Student: The target is a type II toxin-antitoxin system RelE/ParE family toxin from unclassified Actinomycetota, possibly a single domain of it: MEFTATPEFLEVYTILDDPTAECVDRAIRRVLVQPDSAWARQNRVVGELGSSWLIALRCHGHDLALYWRQVEAESVELLLLLRQ

The starting nanobody, numbered sequentially along its chain, is: QVQLQESGGGLEQAGDSLRLSCAASGLTIGNYRVGWFRQAPGKEREFVAYITKRGDMAYYTNSVKGRFTISRDNAKNTVYLQMNSLKPEDTAVYYCARRLTSGDYESVDEGFYWGQGTQVTVSS

Predicted structure:
């Protein structure tokens, strides 16, 4: 499974501390291995690009939201990472 | 003394390939997440590529995806950026940067230790 990331995702991701970034990495790996899983698609978000998915993450006491979408059968896009 | 030293920059033609190296001294690069950033004249520094400590995941800006590859060789204490299918738009000073391991940071400039940079110039 290939993936890309938006500038908006990268803006947040690159300033995370190491433990939080590692937690986010594990979530992304899980999406890439099973993008059709109930866990990866736990929350559907409908917008201009069609359906995207929100994953609620709890990383070392921090609450984060990972937004992603399926671009093609073999490609995923990481849309946004929000600190809540 | 902790240092990151970029090398491999130069003058290239469009369509050429070039490999940049970031050699670390005074630290074990395998303990850090590492990125490549670039800054063209009159523009802000922009993200290019970023690699996890183990090298099992890499992140790219859209404009270089499929053309550039970040990799690491922790045994050689070095991170690389392979740049294929170069375009004039790739002309910039390229910086290697390692993630600082602690602290709350508000910006990329605050959260990284930066190398000195290496110039890449691509002509038509």
């Amino acid at each position: 499974m290939e993936f890309t990331a938006t500038p908006e995702f990268l803006e947040v991701y690159t300033i995370l501390d190491d433990p939080t970034a590692e937690c986010v990495d594990r979530a992304i790996r899980r999406v890439l291995v099973q993008p059709d899983s109930a866990w990866a698609r736990q929350n559907r978000v409908v917008g201009e690009l069609g359906s995207s998915w929100l994953i609620a993450l709890r990383c070392h006491g921090h609450d984060l939201a990972l937004y992603w979408r399926q671009v093609e059968a073999e490609s995923v896009e990481l849309l946004l990472l929000l600190r809540q | 003394q902790v240092q990151l030293q970029e090398s491999g920059g130069g003058l290239e033609q469009a369509g050429d390939s070039l490999r940049l190296s970031c050699a670390a001294s005074g630290l074990t690069i395998g303990n850090y997440r590492v990125g490549w950033f670039r800054q063209a004249p009159g523009k802000e520094r922009e993200f290019v590529a970023y690699i996890t400590k183990r090298g099992d995941m890499a992140y790219y800006t859209n404009s270089v995806k499929g053309r550039f590859t970040i990799s690491r060789d922790n045994a050689k204490n070095t991170v690389y950026l392979q740049m294929n299918s170069l375009k004039p738009e790739d002309t910039a000073v390229y910086y290697c940067a390692r993630r600082l391991t602690s602290g709350d940071y508000e910006s990329v400039d605050e959260g990284f230790y930066w190398g000195q940079g290496t110039q890449v110039t691509v002509s038509s």

Tutor: All the structures and binding outcomes here are computed predictions, not measurements.

Student: The binder's Arg99, in CDR3, hydrogen-bonds to the target backbone at Thr14, Ile15 and Leu16 and rests against Ile15. Does R99K improve the fit?

Tutor: No, predicted binding is about unchanged, so the starting design remains the incumbent. Lysine keeps only the hydrogen bond to Thr14 but lies against Thr14 and Ile15. A long, positive side chain seems sufficient here.

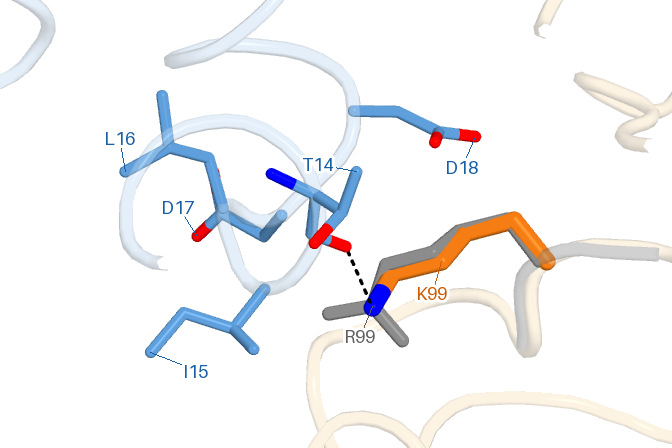
R99K near the target's Thr14 to Asp18, with the old side chain gray, the new one orange and target residues blue. Here and below, any dashes link polar atoms that lie close in one sampled model; a bond that most other predictions lack is treated as absent in the text.

Student: Gly111, also in CDR3, has no stable contact with the target. Does G111A help, or is it a liability?

Tutor: It improves predicted binding and becomes the incumbent. Alanine's methyl group meets the target's Ile15, and the binder's Tyr50 gains contact with Thr14. The methyl probably fills a small hydrophobic gap.

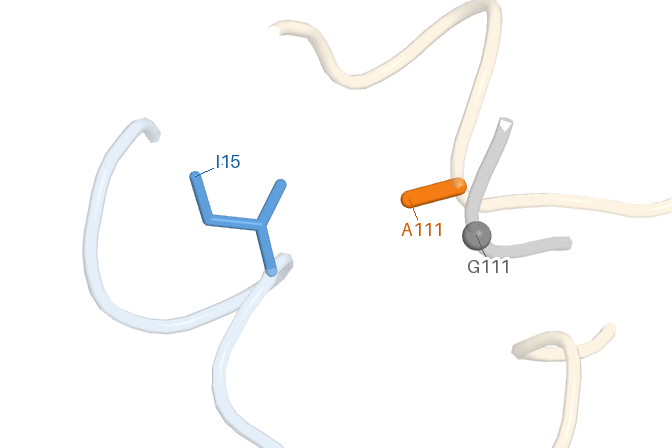
G111A beside the target's Ile15.

Student: With Ala111 now against the target's Ile15, where does A111R land relative to the incumbent?

Tutor: Below it in predicted binding, so alanine stays. Arginine still reaches Ile15, but the binder's Tyr50 loses Thr14. A long, charged side chain probably suits this spot less than a compact, nonpolar one.

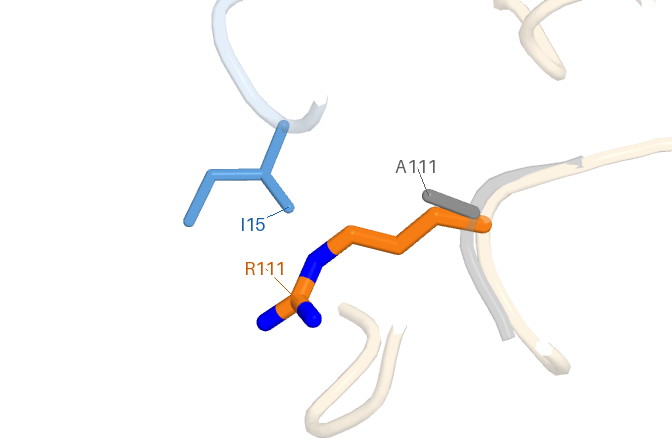
A111R beside the target's Ile15.

Student: Leu100 in CDR3 makes no lasting target contact. Would L100D loosen the binder's grip?

Tutor: No, the modelled grip stays about the same, and the mutation isn't kept. Aspartate doesn't engage the target either, which may explain the tolerance.

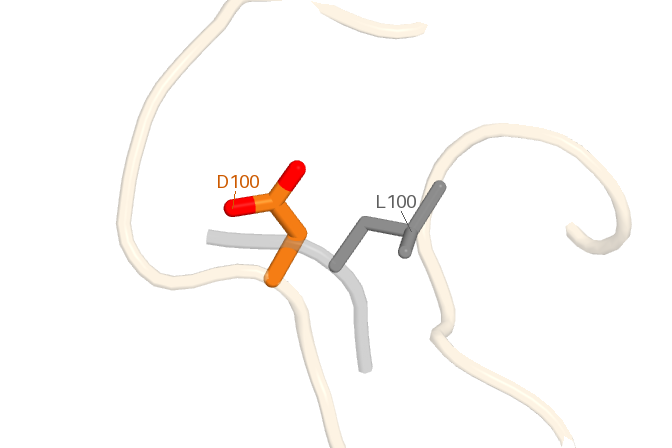
L100D, with no target residue close enough to draw.

Student: Asp104, in the same loop, is also off the interface. Would you expect D104P to destabilize the complex?

Tutor: No, computed stability is similar, and the incumbent stands. Proline adds no contact, and the loop apparently accommodates its restricted backbone.

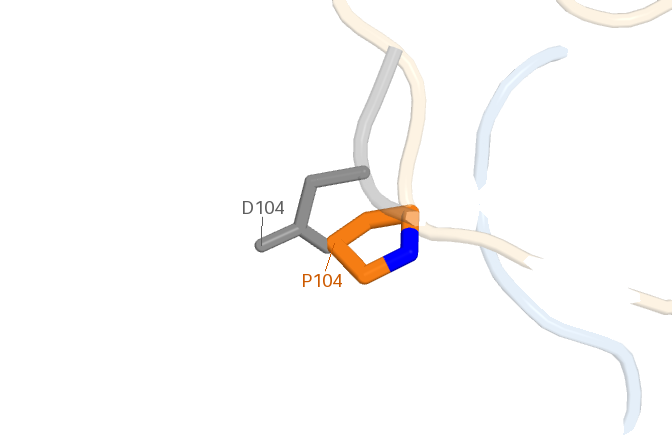
D104P, with no target residue within drawing range.

Student: In CDR3, Tyr105 and Ser107 graze the target's Ile15, while Val108 brushes Glu11, Thr14 and Ile15. Should Y105W, S107N and V108P together be avoided?

Tutor: Yes, predicted binding drops. Trp105 reaches the target's Leu16, His62 and Arg83, Pro108 sits against Ile15, and Asn107 holds no steady contact. Meanwhile, the binder's Arg33 loses its bonds to Tyr13 and Asp25, and Arg99 its bond to Thr14. The loop may be repositioned, but no single mutation can be blamed.

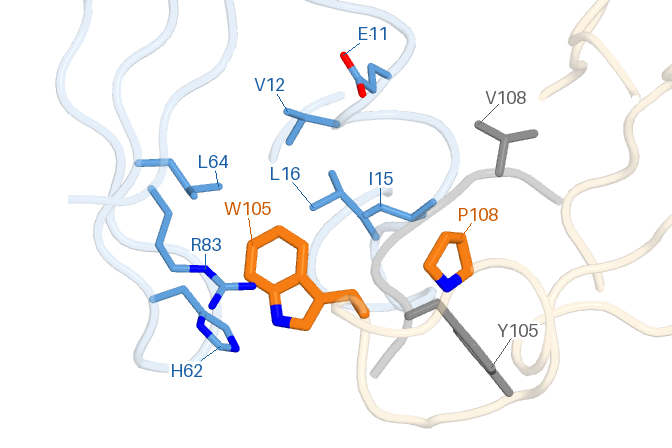
Y105W and V108P with target residues including Glu11, Ile15, Leu16, His62 and Arg83.

Student: Asp56 in CDR2 forms a salt bridge with the target's Arg29. Does D56N improve complementarity?

Tutor: No, predicted binding worsens, so aspartate stays. Asparagine only skims Arg29, and contacts shift elsewhere too. It is similar in size but neutral, which suggests the negative charge matters.

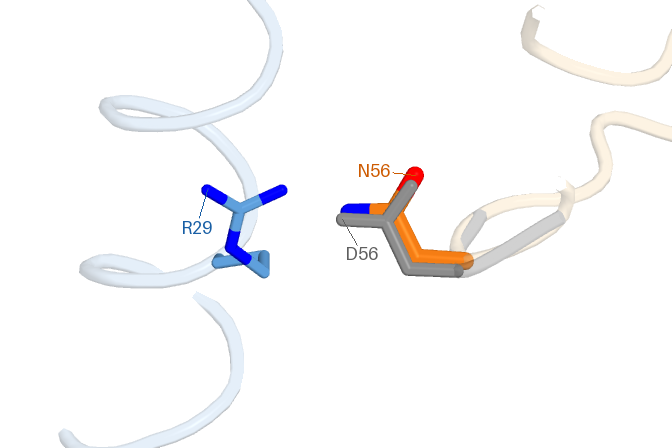
D56N beside the target's Arg29.

Student: In the incumbent, Arg33 of CDR1 hydrogen-bonds to the target's Tyr13, forms salt bridges with Asp18 and Asp25, and touches Ala21. Is R33W a gain or a liability?

Tutor: A severe liability in the predictions. Tryptophan keeps a hydrogen bond to Tyr13 and lies against Asp18, Ala21 and Glu22, but the salt bridges vanish. An uncharged ring is probably a poor partner for this acidic patch.

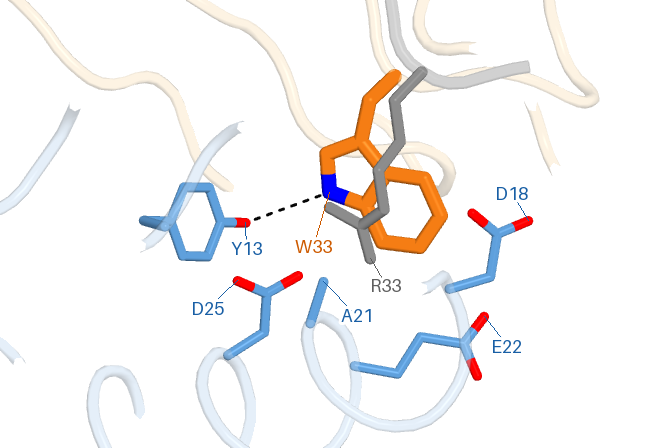
R33W among the target's Tyr13, Asp18, Ala21, Glu22 and Asp25.

Student: The binder's Arg99 still bonds to the target backbone from Thr14 to Leu16. Where does R99Y land?

Tutor: Far below the incumbent in predicted binding. Tyrosine touches Thr14 but makes none of those hydrogen bonds. Backbone carbonyls at the end of a helix welcome positive groups, which could explain why lysine is tolerated and tyrosine isn't.

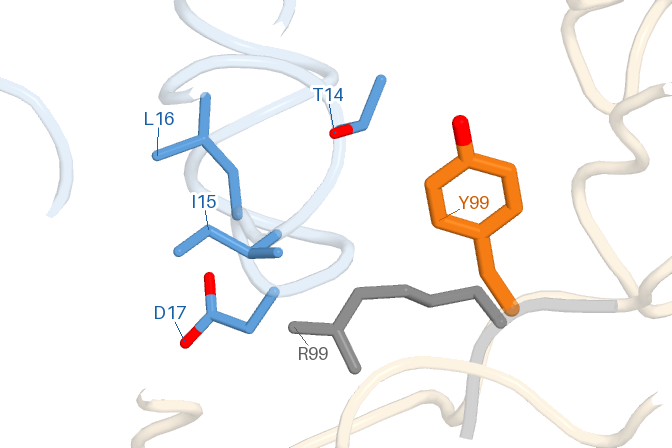
R99Y near the target's Thr14, Ile15, Leu16 and Asp17.

Student: Ser102 in CDR3 has no consistent target contact. Would S102D cost the binder any grip?

Tutor: No, the predicted grip tightens, and this design, carrying G111A and S102D, becomes the incumbent. Aspartate makes no steady contact itself. The binder's Tyr60 gains a backbone hydrogen bond with the target's Ala5, and Arg33 trades Tyr13 and Asp25 for the backbone of Leu16. Those shifts also accompany D56N, so they don't explain the gain.

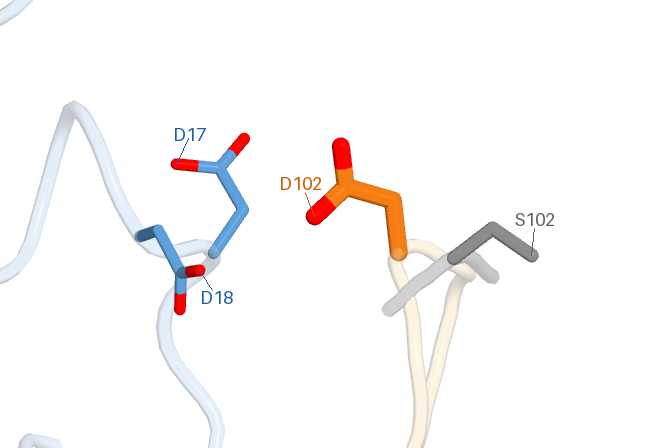
S102D with the target's Asp17 and Asp18.

Student: Arg54 in CDR2 has no regular partner on the target. Would you expect R54S to destabilize the complex?

Tutor: Yes, the complex is predicted to be less stable, so arginine stays. Serine has no partner either, and the contacts offer no explanation. Longer-range attraction to the acidic target surface is one possibility.

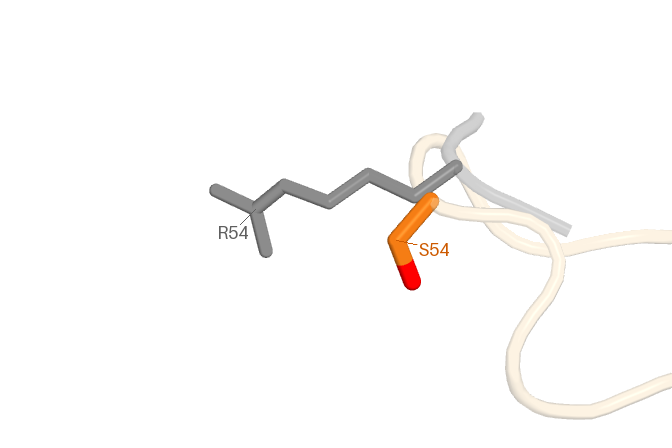
R54S, with no target residue near enough to show.

Student: Phe112 in CDR3 leans on the target's Thr14. Should F112H be avoided?

Tutor: Not necessarily; it's neutral in the predictions, and the incumbent stands. Histidine keeps the Thr14 contact, while the binder's Asn62 gains hydrogen bonds to Thr4 and Glu77. Either flat ring seems adequate.

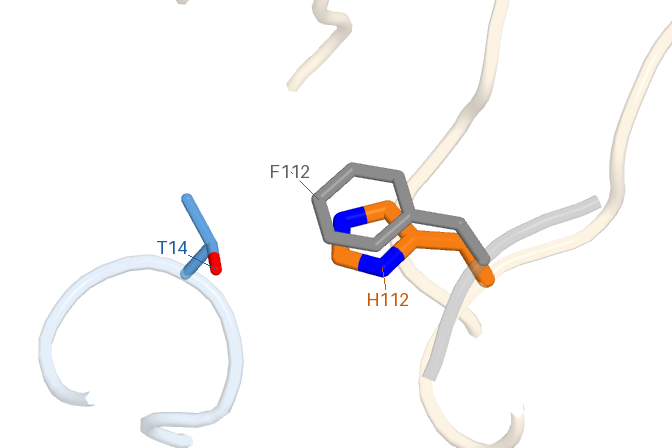
F112H beside the target's Thr14.

Student: Tyr59 in CDR2 nestles among the target's Phe3, Phe9, Tyr13, Ile28 and Leu78 and hydrogen-bonds to Asp25. Does Y59M make a better match?

Tutor: No, predicted binding is far worse. Methionine retains Phe3, Phe9 and Tyr13 but loses Ile28, Leu78 and the hydrogen bond. This pocket appears to need both a ring to fill it and a hydroxyl for Asp25.

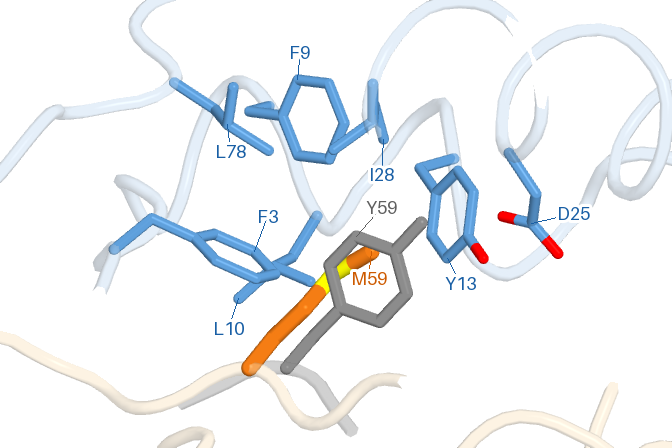
Y59M amid the target's Phe3, Phe9, Leu10, Tyr13, Asp25, Ile28 and Leu78.

Student: The binder's Arg54 is off the interface, Arg99 bonds to the target backbone from Thr14 to Leu16, and Glu106 grazes Ile15. Do R54S, R99K and E106V together help, or are they a liability?

Tutor: They're a predicted liability, and none is kept. Ser54 makes no steady contact, Lys99 touches Ile15 without the hydrogen bonds, and Val106 still only grazes Ile15. R54S is unfavorable alone and may contribute, but the effect of E106V isn't isolated.

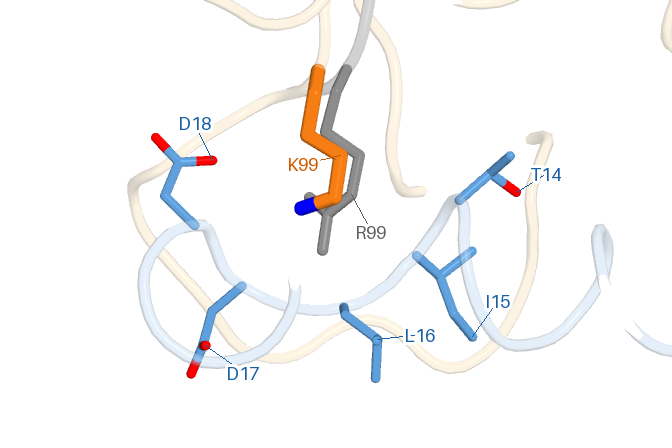
R99K near the target's Thr14 to Asp18.

Student: Val108 in CDR3 now rests on the target's Glu11. How does V108Y compare with the incumbent?

Tutor: It falls far below in predicted binding. Tyrosine contacts Ile15 instead, the binder's Arg33 switches partners from Asp18 and Leu16 to Tyr13 and Asp25, and Tyr59 exchanges Leu78 for Leu10. The bulky ring may push the binder out of its preferred position.

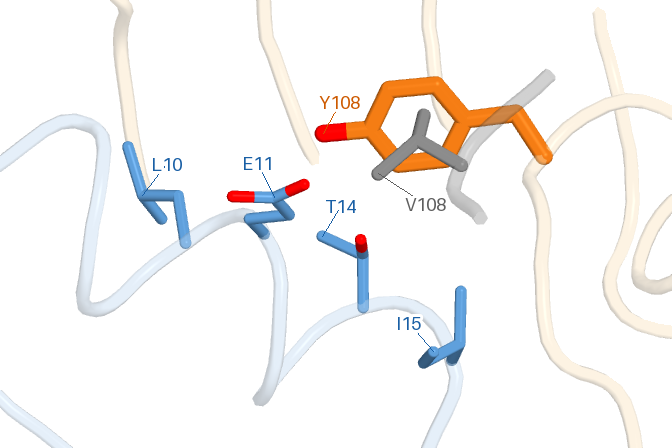
V108Y near the target's Leu10, Glu11, Thr14 and Ile15.

Student: Thr52 in CDR2 lightly touches the target's Tyr13 and Asp25. Would T52D weaken the binder's hold?

Tutor: Yes, the modelled hold loosens. The new aspartate sits close to Asp25, where like charges probably repel, and the binder's Asp56 loses its salt bridge with Arg29.

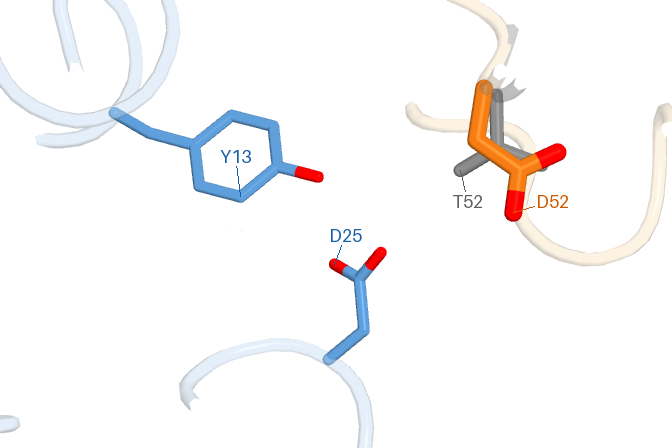
T52D beside the target's Tyr13 and Asp25.

Student: Tyr50 in CDR2 lies against the target's Tyr13 and Thr14. Would you expect Y50S to destabilize the complex?

Tutor: No, predicted stability stays about the same, and the incumbent stands. Serine scarcely reaches Tyr13, and the binder's Tyr60 loses its backbone bond with Ala5. The ring's contacts apparently contribute less than its size suggests.

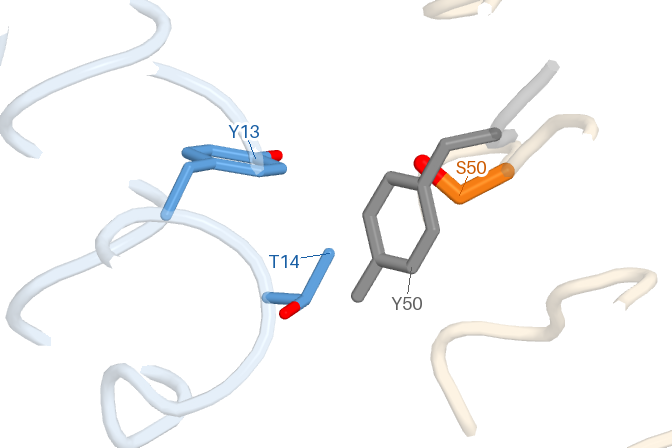
Y50S beside the target's Tyr13 and Thr14.

Student: Back at the binder's Thr52, just brushing the target's Tyr13 and Asp25, should T52L be avoided?

Tutor: Yes, predicted binding drops sharply. Leucine presses on Asp25, and the binder's Met57 loses Ile28. It probably crowds the site and covers a charged group with a nonpolar one. Together with T52D, this suggests a need for something small and uncharged.

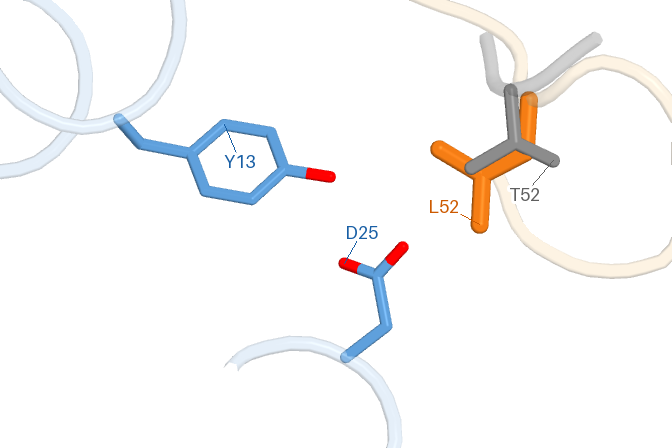
T52L beside the target's Tyr13 and Asp25.

Student: In CDR3, Arg99 bonds to the target backbone from Thr14 to Leu16, Asp104 has no steady contact, and Phe112 touches Thr14. Do R99K, D104P and F112H together improve complementarity?

Tutor: Yes, predicted binding improves, making this the incumbent. Lys99 lies against Thr14 and Ile15 without the backbone bonds, His112 keeps Thr14, and Pro104 stays off the interface. Each is neutral alone, though R99K and D104P are tested singly only on earlier incumbents. Small benefits may add up, but the contacts don't show how, and no one mutation earns the credit.

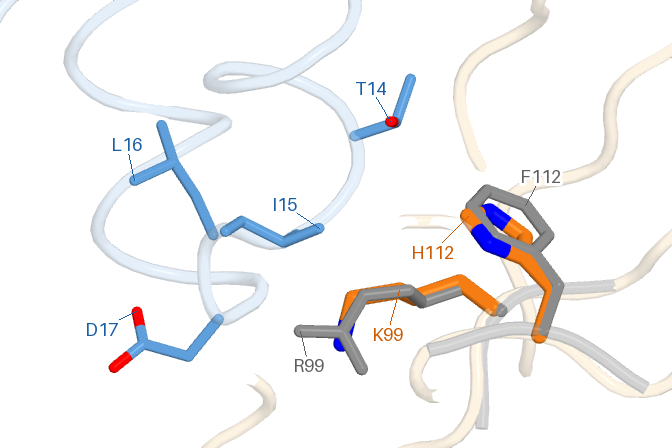
R99K and F112H near the target's Thr14, Ile15, Leu16 and Asp17.

Student: Which design is best overall?

Tutor: That one, carrying R99K, S102D, D104P, G111A and F112H. It is predicted to bind far better than the starting design, with a confidently modelled interface: QVQLQESGGGLEQAGDSLRLSCAASGLTIGNYRVGWFRQAPGKEREFVAYITKRGDMAYYTNSVKGRFTISRDNAKNTVYLQMNSLKPEDTAVYYCARKLTDGPYESVDEAHYWGQGTQVTVSS

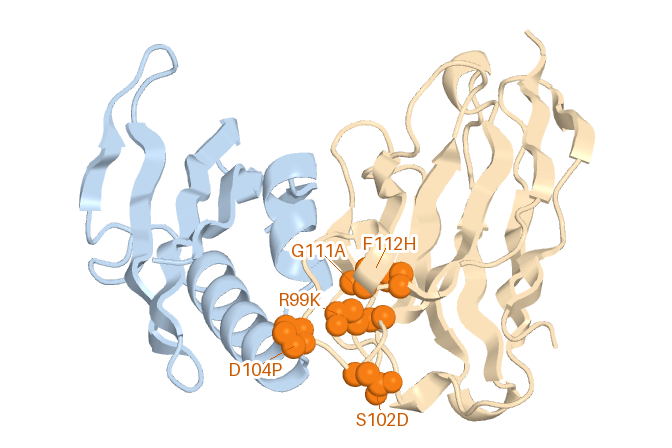
The whole final complex, with the target pale blue, the binder pale orange and side chains that differ from the start as orange spheres.

Student: So what does this target want from a binder?

Tutor: The predictions favor tyrosine at binder position 59, filling the target's hydrophobic pocket and bonding to Asp25. They also favor matched charges, with the binder's Arg33 facing Asp18 and its Asp56 facing Arg29. The binder's Phe47, Lys53, Met57, Tyr60 and Lys65 make further contacts, but their importance is untested.

Along the target's helix from Glu11 to Ile15, the predictions favor valine at binder position 108, alanine at 111, a long positive side chain at 99 and a flat ring at 112. They prefer the small, uncharged threonine at 52, along with Arg54 and Asp102, whose benefits the contacts don't explain. Positions 50, 100 and 104 tolerate the substitutions tried.

They disfavor large rings at binder positions 33, 99 and 108, arginine at 111, methionine at 59, loss of the charge at 56, and either acid or extra bulk at 52, beside the target's Asp25.